The target was the tail terminator protein.

Target sequence: MNDQPPHLVQLGDAQTKVVKPLFDALPPTGWRVVTVEYRKAGSVAESKVAVTMDDGQTDIVKSPIDMIRAFKELRELMASQGNGAWLSVTLTAQPDGKCSFDYNYNELPNWTVQPTNETYIEDLAKYPRPADQIPDWYPRAN

Starting minibinder sequence: MSKEEKELEKLKKVLKEYIKESFKPEEKEKVKFEAIVKGGTYYVWIKEPNKPLYAMSAETAKEALKELKREIKKRKEEQ

Computed backbone of the complex, before any changes:
């Protein structure tokens, strides 16, 4: 018998662990939307937190470490389902707590520093997916 | 010094050398960075004037150092 919470509950909990440190790092007022970009392959990740203020100006702010750690855990949880790990995620959130996660499994992420082919190969080996779900651009072991 | 502290100091040394080599004294104070290790993961961020904040993490010291050096090389070539 499975003593673990259902996957949807675990997913919701993992998403909350991402969102809470993000909100804790934002001012309580003066902003209308925050957009977080997080991308990971193998052991490397990049993140970007963009806050749009009430006046429309967008500031890039420091990524909370606990949010970054929670994104790694979220990715691991989602990959445990056997369909691979997403390569990037965009989190959009508003001051009222509304948020959305948009996961990218198939497109090459917009890395500042592109990971090596070996990094992608290692990631796929750790988080396998069905062969027909591997994008054509994805590096292959030779 | 612990293994992680030694590896973190290598990352910091690379960042400090980049700043020293690439910026005039009055500009150095406008360049901010941080490198830390938590739970075996290395976190690095860099903020230069007129560039977006760069933030990365890596789960090994080797990978962190490799990716940091690649970013620094790219920045030097843009200078």
């Amino acid at each position: 018998m499975n003593d673990q919470p259902p996957h949807l509950v675990q997913l919701g909990d993992a998403q909350t662990k991402v969102v809470k440190p993000l909100f804790d790092a934002l001012p309580p007022t003066g902003w209308r939307v925050v957009t977080v970009e997080y991308r990971k392959a193998g052991s490397v990740a990049e993140s970007k937190v963009a806050v749009t203020m009430d006046d429309g100006q967008t500031d890039i702010v420091k990524s909370p470490i606990d949010m970054i750690r929670a994104f790694k855990e979220l990715r691991e949880l989602m990959a445990s389902q056997g369909n691979g790990a997403w390569l990037s995620v965009t989190l959009t959130a508003q001051p009222d707590g509304k948020c959305s996660f948009d996961y990218n499994y198939n497109e090459l992420p917009n890395w500042t520093v592109q990971p090596t082919n070996e990094t992608y190969i290692e990631d796929l080996a750790k988080y396998p997916r069905p062969a027909d779900q591997i994008p054509d651009w994805y590096p292959r072991a030779n | 010094m612990s293994k992680e502290e030694k590896e973190l100091e290598k990352l910091k040394k690379v960042l400090k050398e980049y700043i020293k080599e690439s910026f005039k004294p009055e500009e150095k104070e406008k360049v901010k960075f941080e490198a830390i290790v938590k739970g075996g993961t290395y976190y690095v961020w860099i903020k230069e004037p007129n560039k977006p904040l760069y933030a990365m993490s890596a789960e090994t010291a080797k990978e962190a150092l490799k990716e940091l050096k690649r970013e620094i090389k790219k920045r030097k070539e843009e200078q």

Every structure here was predicted, and every verdict on binding was computed from those models rather than measured.

The first mutant, W45Y in the binder's second strand, ranked lower than the starting design. The tryptophan had rested against target K62, and with the smaller tyrosine ring the binder could not be placed with confidence. The starting design remained the incumbent.

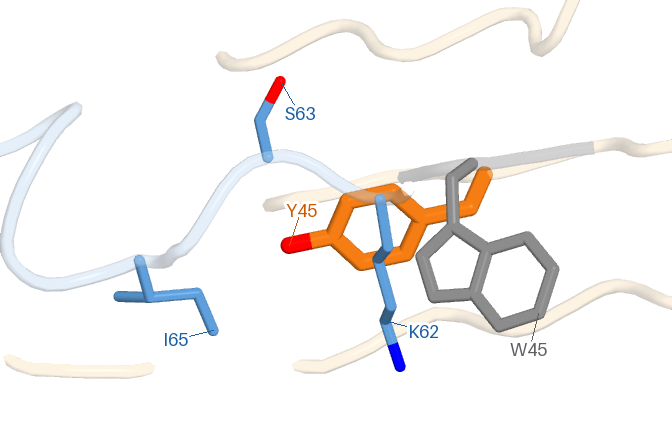
W45Y is overlaid on the earlier pose near target K62, S63 and I65, with the old side chain gray, the new one orange and target residues blue. Throughout, dashed lines are the polar contacts of just the one model drawn; the discussion ignores those that don't recur across predictions.

Pairing L53F in a loop with S57Y in the third strand was predicted to be harmful. L53 had leaned on target K62, while S57 had shared a backbone hydrogen bond with target A45. No reliable pose emerged, and although either ring might have crowded the interface, neither could be singled out.

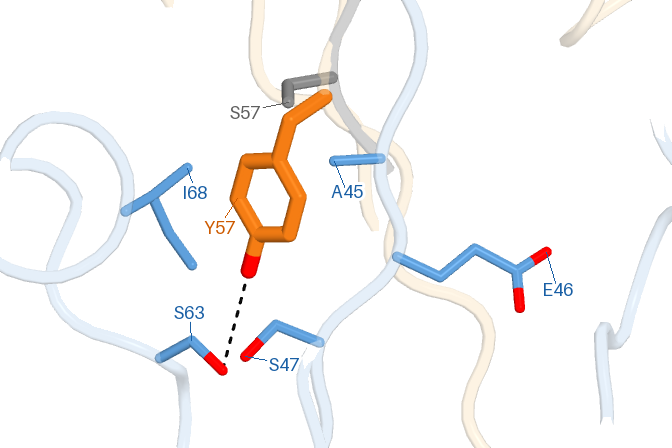
S57Y is shown with target A45, E46, S47, S63 and I68.

S57P together with the loop change E59L came out behind in the prediction, with no dependable pose. Proline lacks the amide hydrogen used in strand pairing, which could have disturbed the link to target A45. Leucine could not replace the salt bridges from E59 to target K40 and K72.

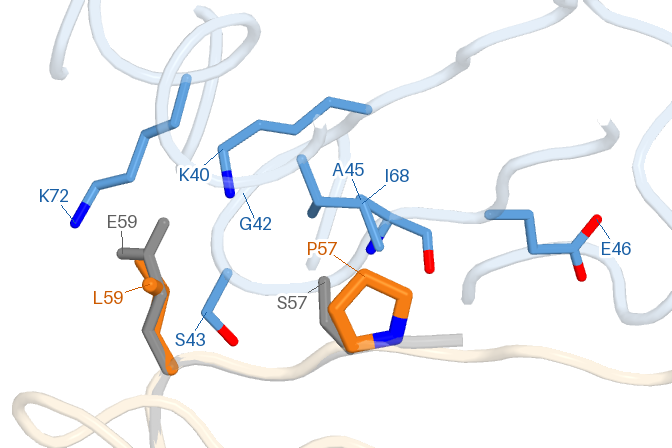
S57P and E59L are overlaid on the earlier pose beside target K40, S43, A45 and K72.

E59L alone also ranked lower, so the proline was not needed for a loss. Besides bridging the two lysines, the glutamate had lain against target S43 and bonded to it backbone to backbone. The mutant's placement was uncertain, plausibly because a nonpolar side chain suited this positive patch poorly.

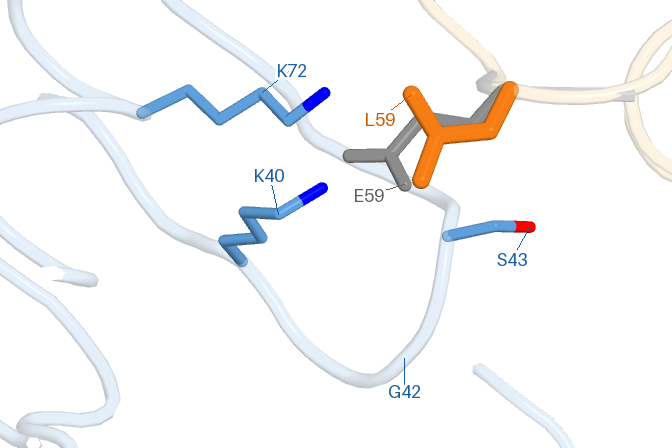
E59L is superimposed on the earlier pose among target K40, G42, S43 and K72.

With E67Q, in the third helix, computed binding went up sharply. The glutamate had only grazed target V44 and V113, whereas glutamine settled against V113 and hydrogen-bonded to its backbone. An amide can donate a hydrogen bond where a carboxylate cannot, and shedding a negative charge near target E46 may also have helped. Elsewhere, binder W45 gained a hydrogen bond to the backbone of target S63, and binder Y54 gained one to target E46. This mutant became the incumbent.

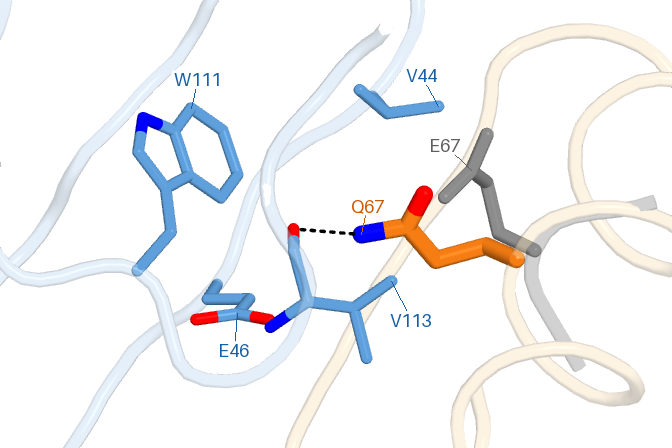
E67Q is shown with target V44, E46, W111 and V113.

W45Y, now made alongside Q67, was predicted to be harmless, ranking about level with the incumbent. Tyrosine kept the contact with target K62 and the bond to the S63 backbone, but lay against S63 in place of I65. Binder Q67 lost its hold on target V113, while binder E63 picked up target V44. The effect of W45Y thus depended on its background, and the incumbent kept its tryptophan.

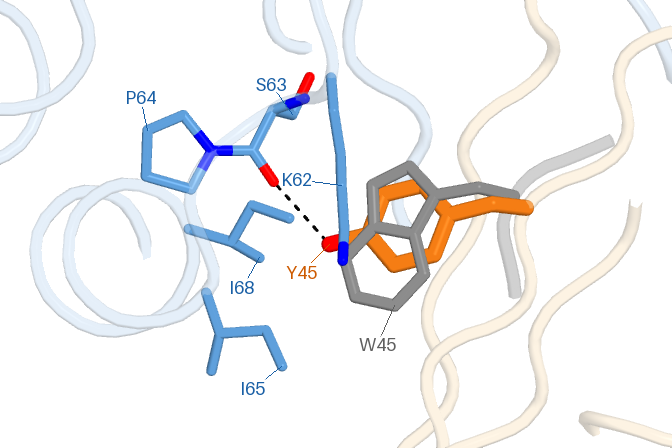
W45Y appears beside target K62, S63, P64, I65 and I68.

M56I, in the third strand, ranked far lower. Both side chains merely brushed target A45 and E46, so direct contacts explained little. Binder W45, however, lost its links to target S63 and I65, suggesting that methionine supported the interface indirectly, perhaps through the binder's own packing.

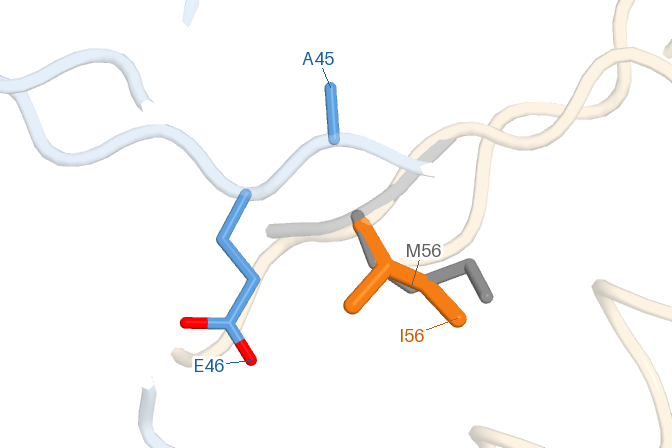
M56I is shown next to target A45 and E46.

The loop change E59Y sent computed binding down steeply and left no trustworthy pose. Tyrosine can form hydrogen bonds but offered no negative charge to target K40 and K72. Taken with the leucine result, this pointed to the charge as what mattered.

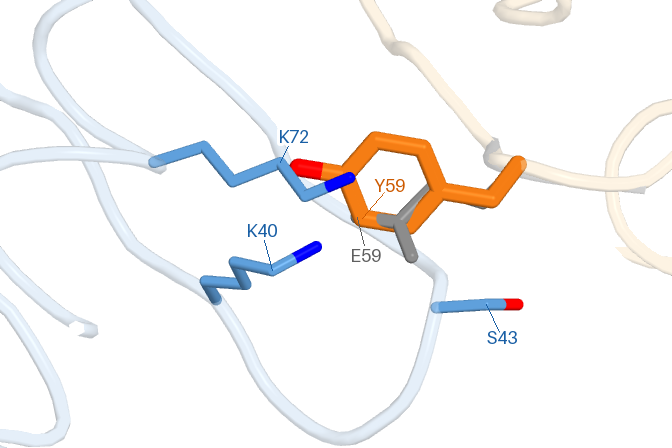
E59Y is overlaid on the earlier pose near target K40, S43 and K72.

S57H came out behind in the prediction. Histidine preserved the backbone bond to target A45, added a hydrogen bond to S47, and pressed against A45, E46 and I68. Meanwhile binder Y54 left target E46 and touched V113, and binder W45 lost its bond to target S63. The local gains apparently did not repay the disturbance to the neighbors.

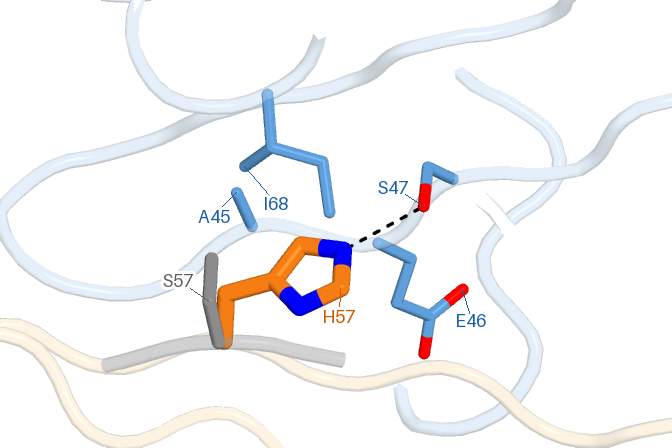
S57H is shown among target A45, E46, S47 and I68.

E71D, in the third helix, was predicted to be very harmful. The glutamate had rested on target V113, and the mutant could not be positioned reliably. Since the charge was unchanged, aspartate's shorter reach or weaker preference for helices was the likelier cause.

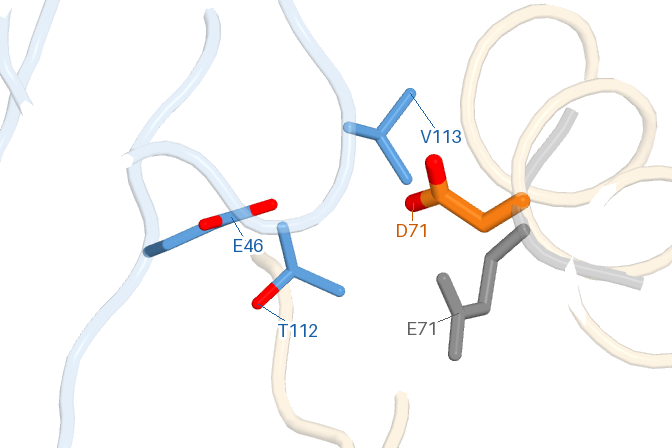
E71D is superimposed on the earlier pose beside target E46, T112 and V113.

M56V fell far behind the incumbent in the prediction. Valine only skimmed target V44, A45 and E46, and binder W45 again lost its links to target S63 and I65. Valine and isoleucine both branch close to the backbone, so neither may have fitted the space occupied by the flexible methionine.

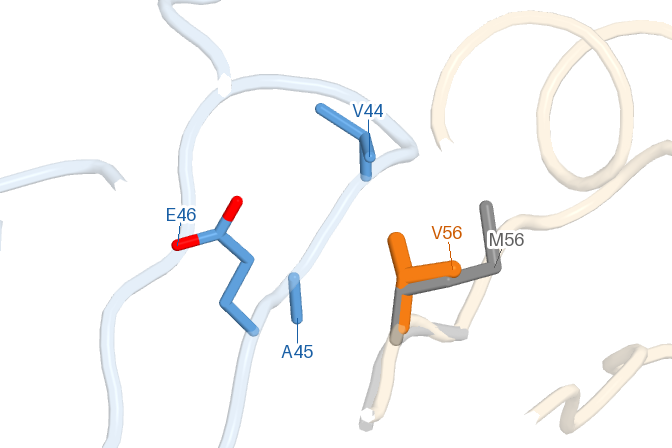
M56V appears with target V44, A45 and E46.

Combining W45Y with the third-strand change A55N left computed binding about the same. Asparagine retained alanine's backbone pairing with target S47 and added hydrogen bonds to the side chain and backbone of target S63, while Y45 touched only target K62. Binder L53 reached target I60 and V61, but binder Y54 traded target E46 for V113. Gains and losses seemed to cancel, and neither change was kept.

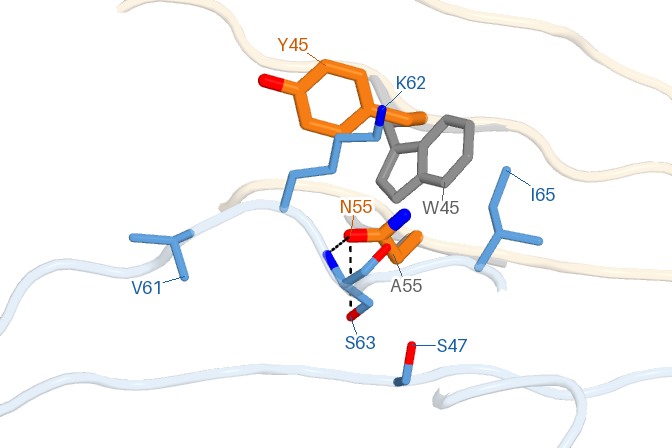
A55N and W45Y are shown with target S47, V61, K62, S63 and I65.

The mutant carrying E34Y in the first strand along with W45Y ranked much lower. The salt bridge from E34 to target K62 gave way to simple packing, Y45 lacked tryptophan's links to target S63 and I65, and binder Y54 lost target E46. Because W45Y alone had been harmless in this background, suspicion fell on the missing salt bridge, although E34Y was never tested by itself.

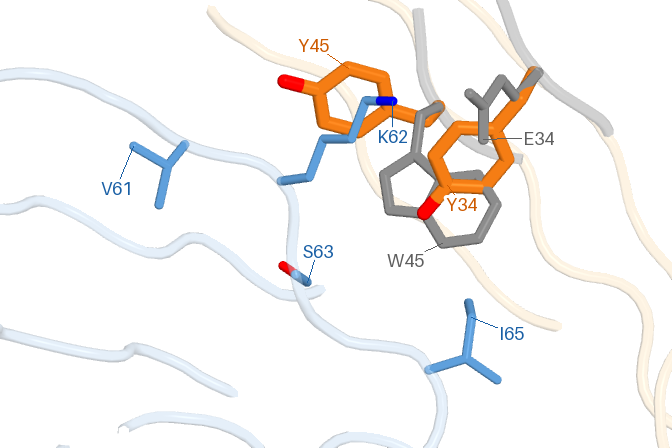
E34Y and W45Y appear near target V61, K62, S63 and I65.

Computed binding dropped a long way with M56Y. Methionine had scarcely met target A45 and E46, yet the tyrosine mutant had no convincing pose. A ring had now fared poorly as well as the branched side chains, consistent with a position sensitive to shape.

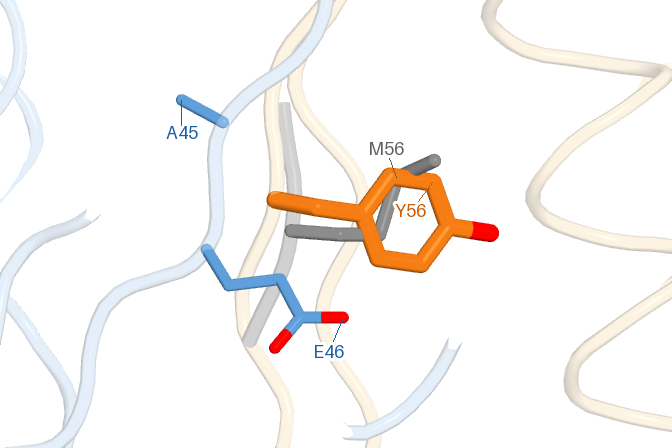
M56Y is shown beside target A45 and E46.

A55L was predicted to be harmful. Alanine had paired through its backbone with target S47, but the mutant docked differently, with leucine against target A25, L26 and V61. Asparagine had been tolerated alongside W45Y, so the difficulty may have been nonpolar bulk more than size alone.

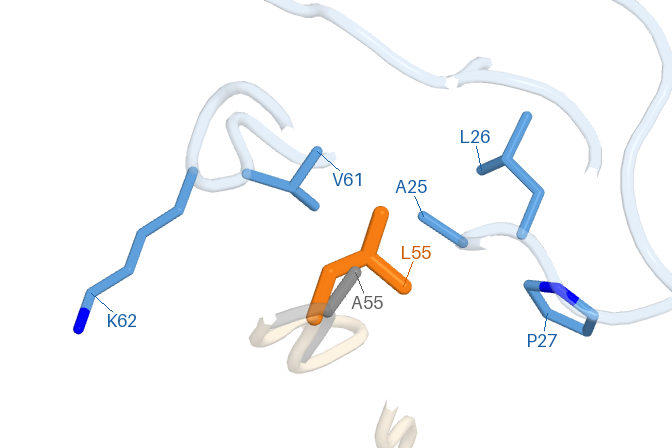
A55L is shown near target A25, L26 and V61, with the old binder overlaid on the new pose.

E63D, in the third helix, ranked higher. In the incumbent, the glutamate had made only glancing contact with target S43, V44 and T119, whereas aspartate hydrogen-bonded to S43. The shorter side chain probably held the same charge in a better position for that bond. D63 joined Q67 in the new incumbent.

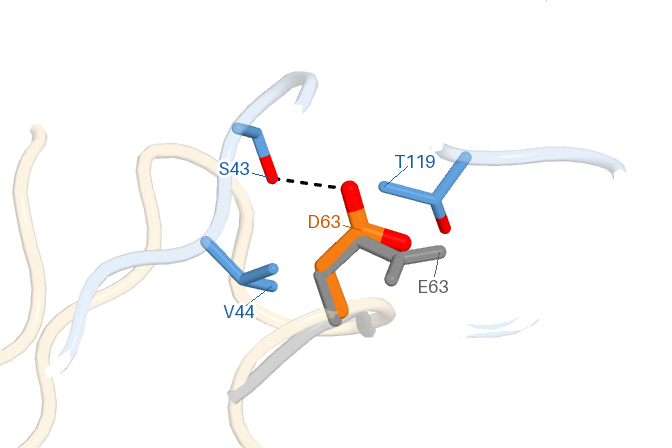
E63D appears with target S43, V44 and T119.

Q67F with E71F, a turn apart on that helix, came out ahead in the prediction. F67 gave up glutamine's bond to the backbone of target V113, but kept contact with V44 and V113 and extended to E46 and W111. F71 covered target T112 as well as V113. Binder P52 and K74 also settled against target I60 and T112 respectively, while binder R70 slipped off V113. Broader nonpolar burial probably outweighed the lost bond, though the credit could not be divided between the rings. Both changes were kept.

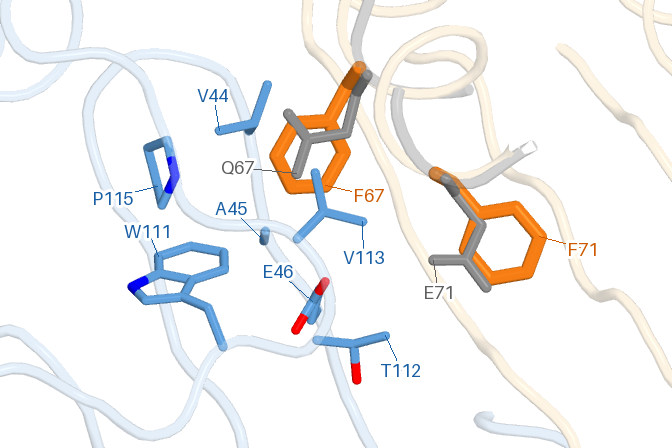
Q67F and E71F are shown against target V44, E46, W111, T112 and V113.

The best design carried E63D, E67F and E71F relative to the start, and it ranked far higher in predicted binding, with a confidently modelled interface.

Final sequence: MSKEEKELEKLKKVLKEYIKESFKPEEKEKVKFEAIVKGGTYYVWIKEPNKPLYAMSAETAKDALKFLKRFIKKRKEEQ

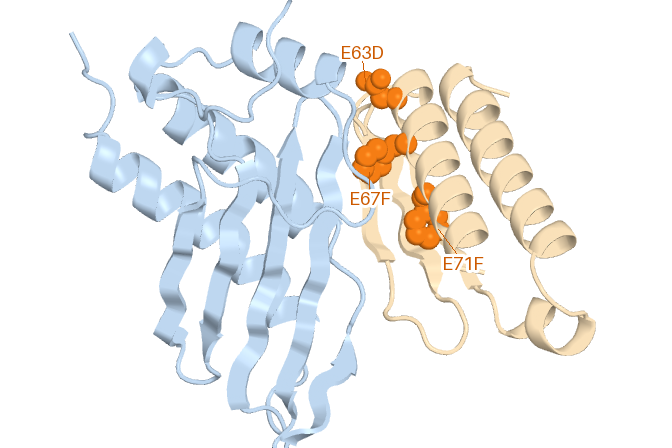
The whole final complex is shown with the target pale blue, the binder pale orange and the side chains that differ from the start as orange spheres.

Against this target, the predictions favored a binder strand that paired through the backbones of A55 and S57 with target S47 and A45. Acidic side chains flanked it, with binder E59 facing target K40 and K72 and, on less direct evidence, binder E34 facing target K62. Binder position 45 suited an aromatic hydrogen-bond donor near target K62 and S63, with tryptophan more dependable than tyrosine. On the third helix, the predictions favored aspartate at 63 for target S43, and phenylalanines at 67 and 71 together for the target patch around V44, W111 and V113. They disfavored removing the charge at binder position 59, shortening 71 to aspartate, placing leucine at 55 or histidine at 57, and every replacement tried for M56, despite how little that residue touched the target.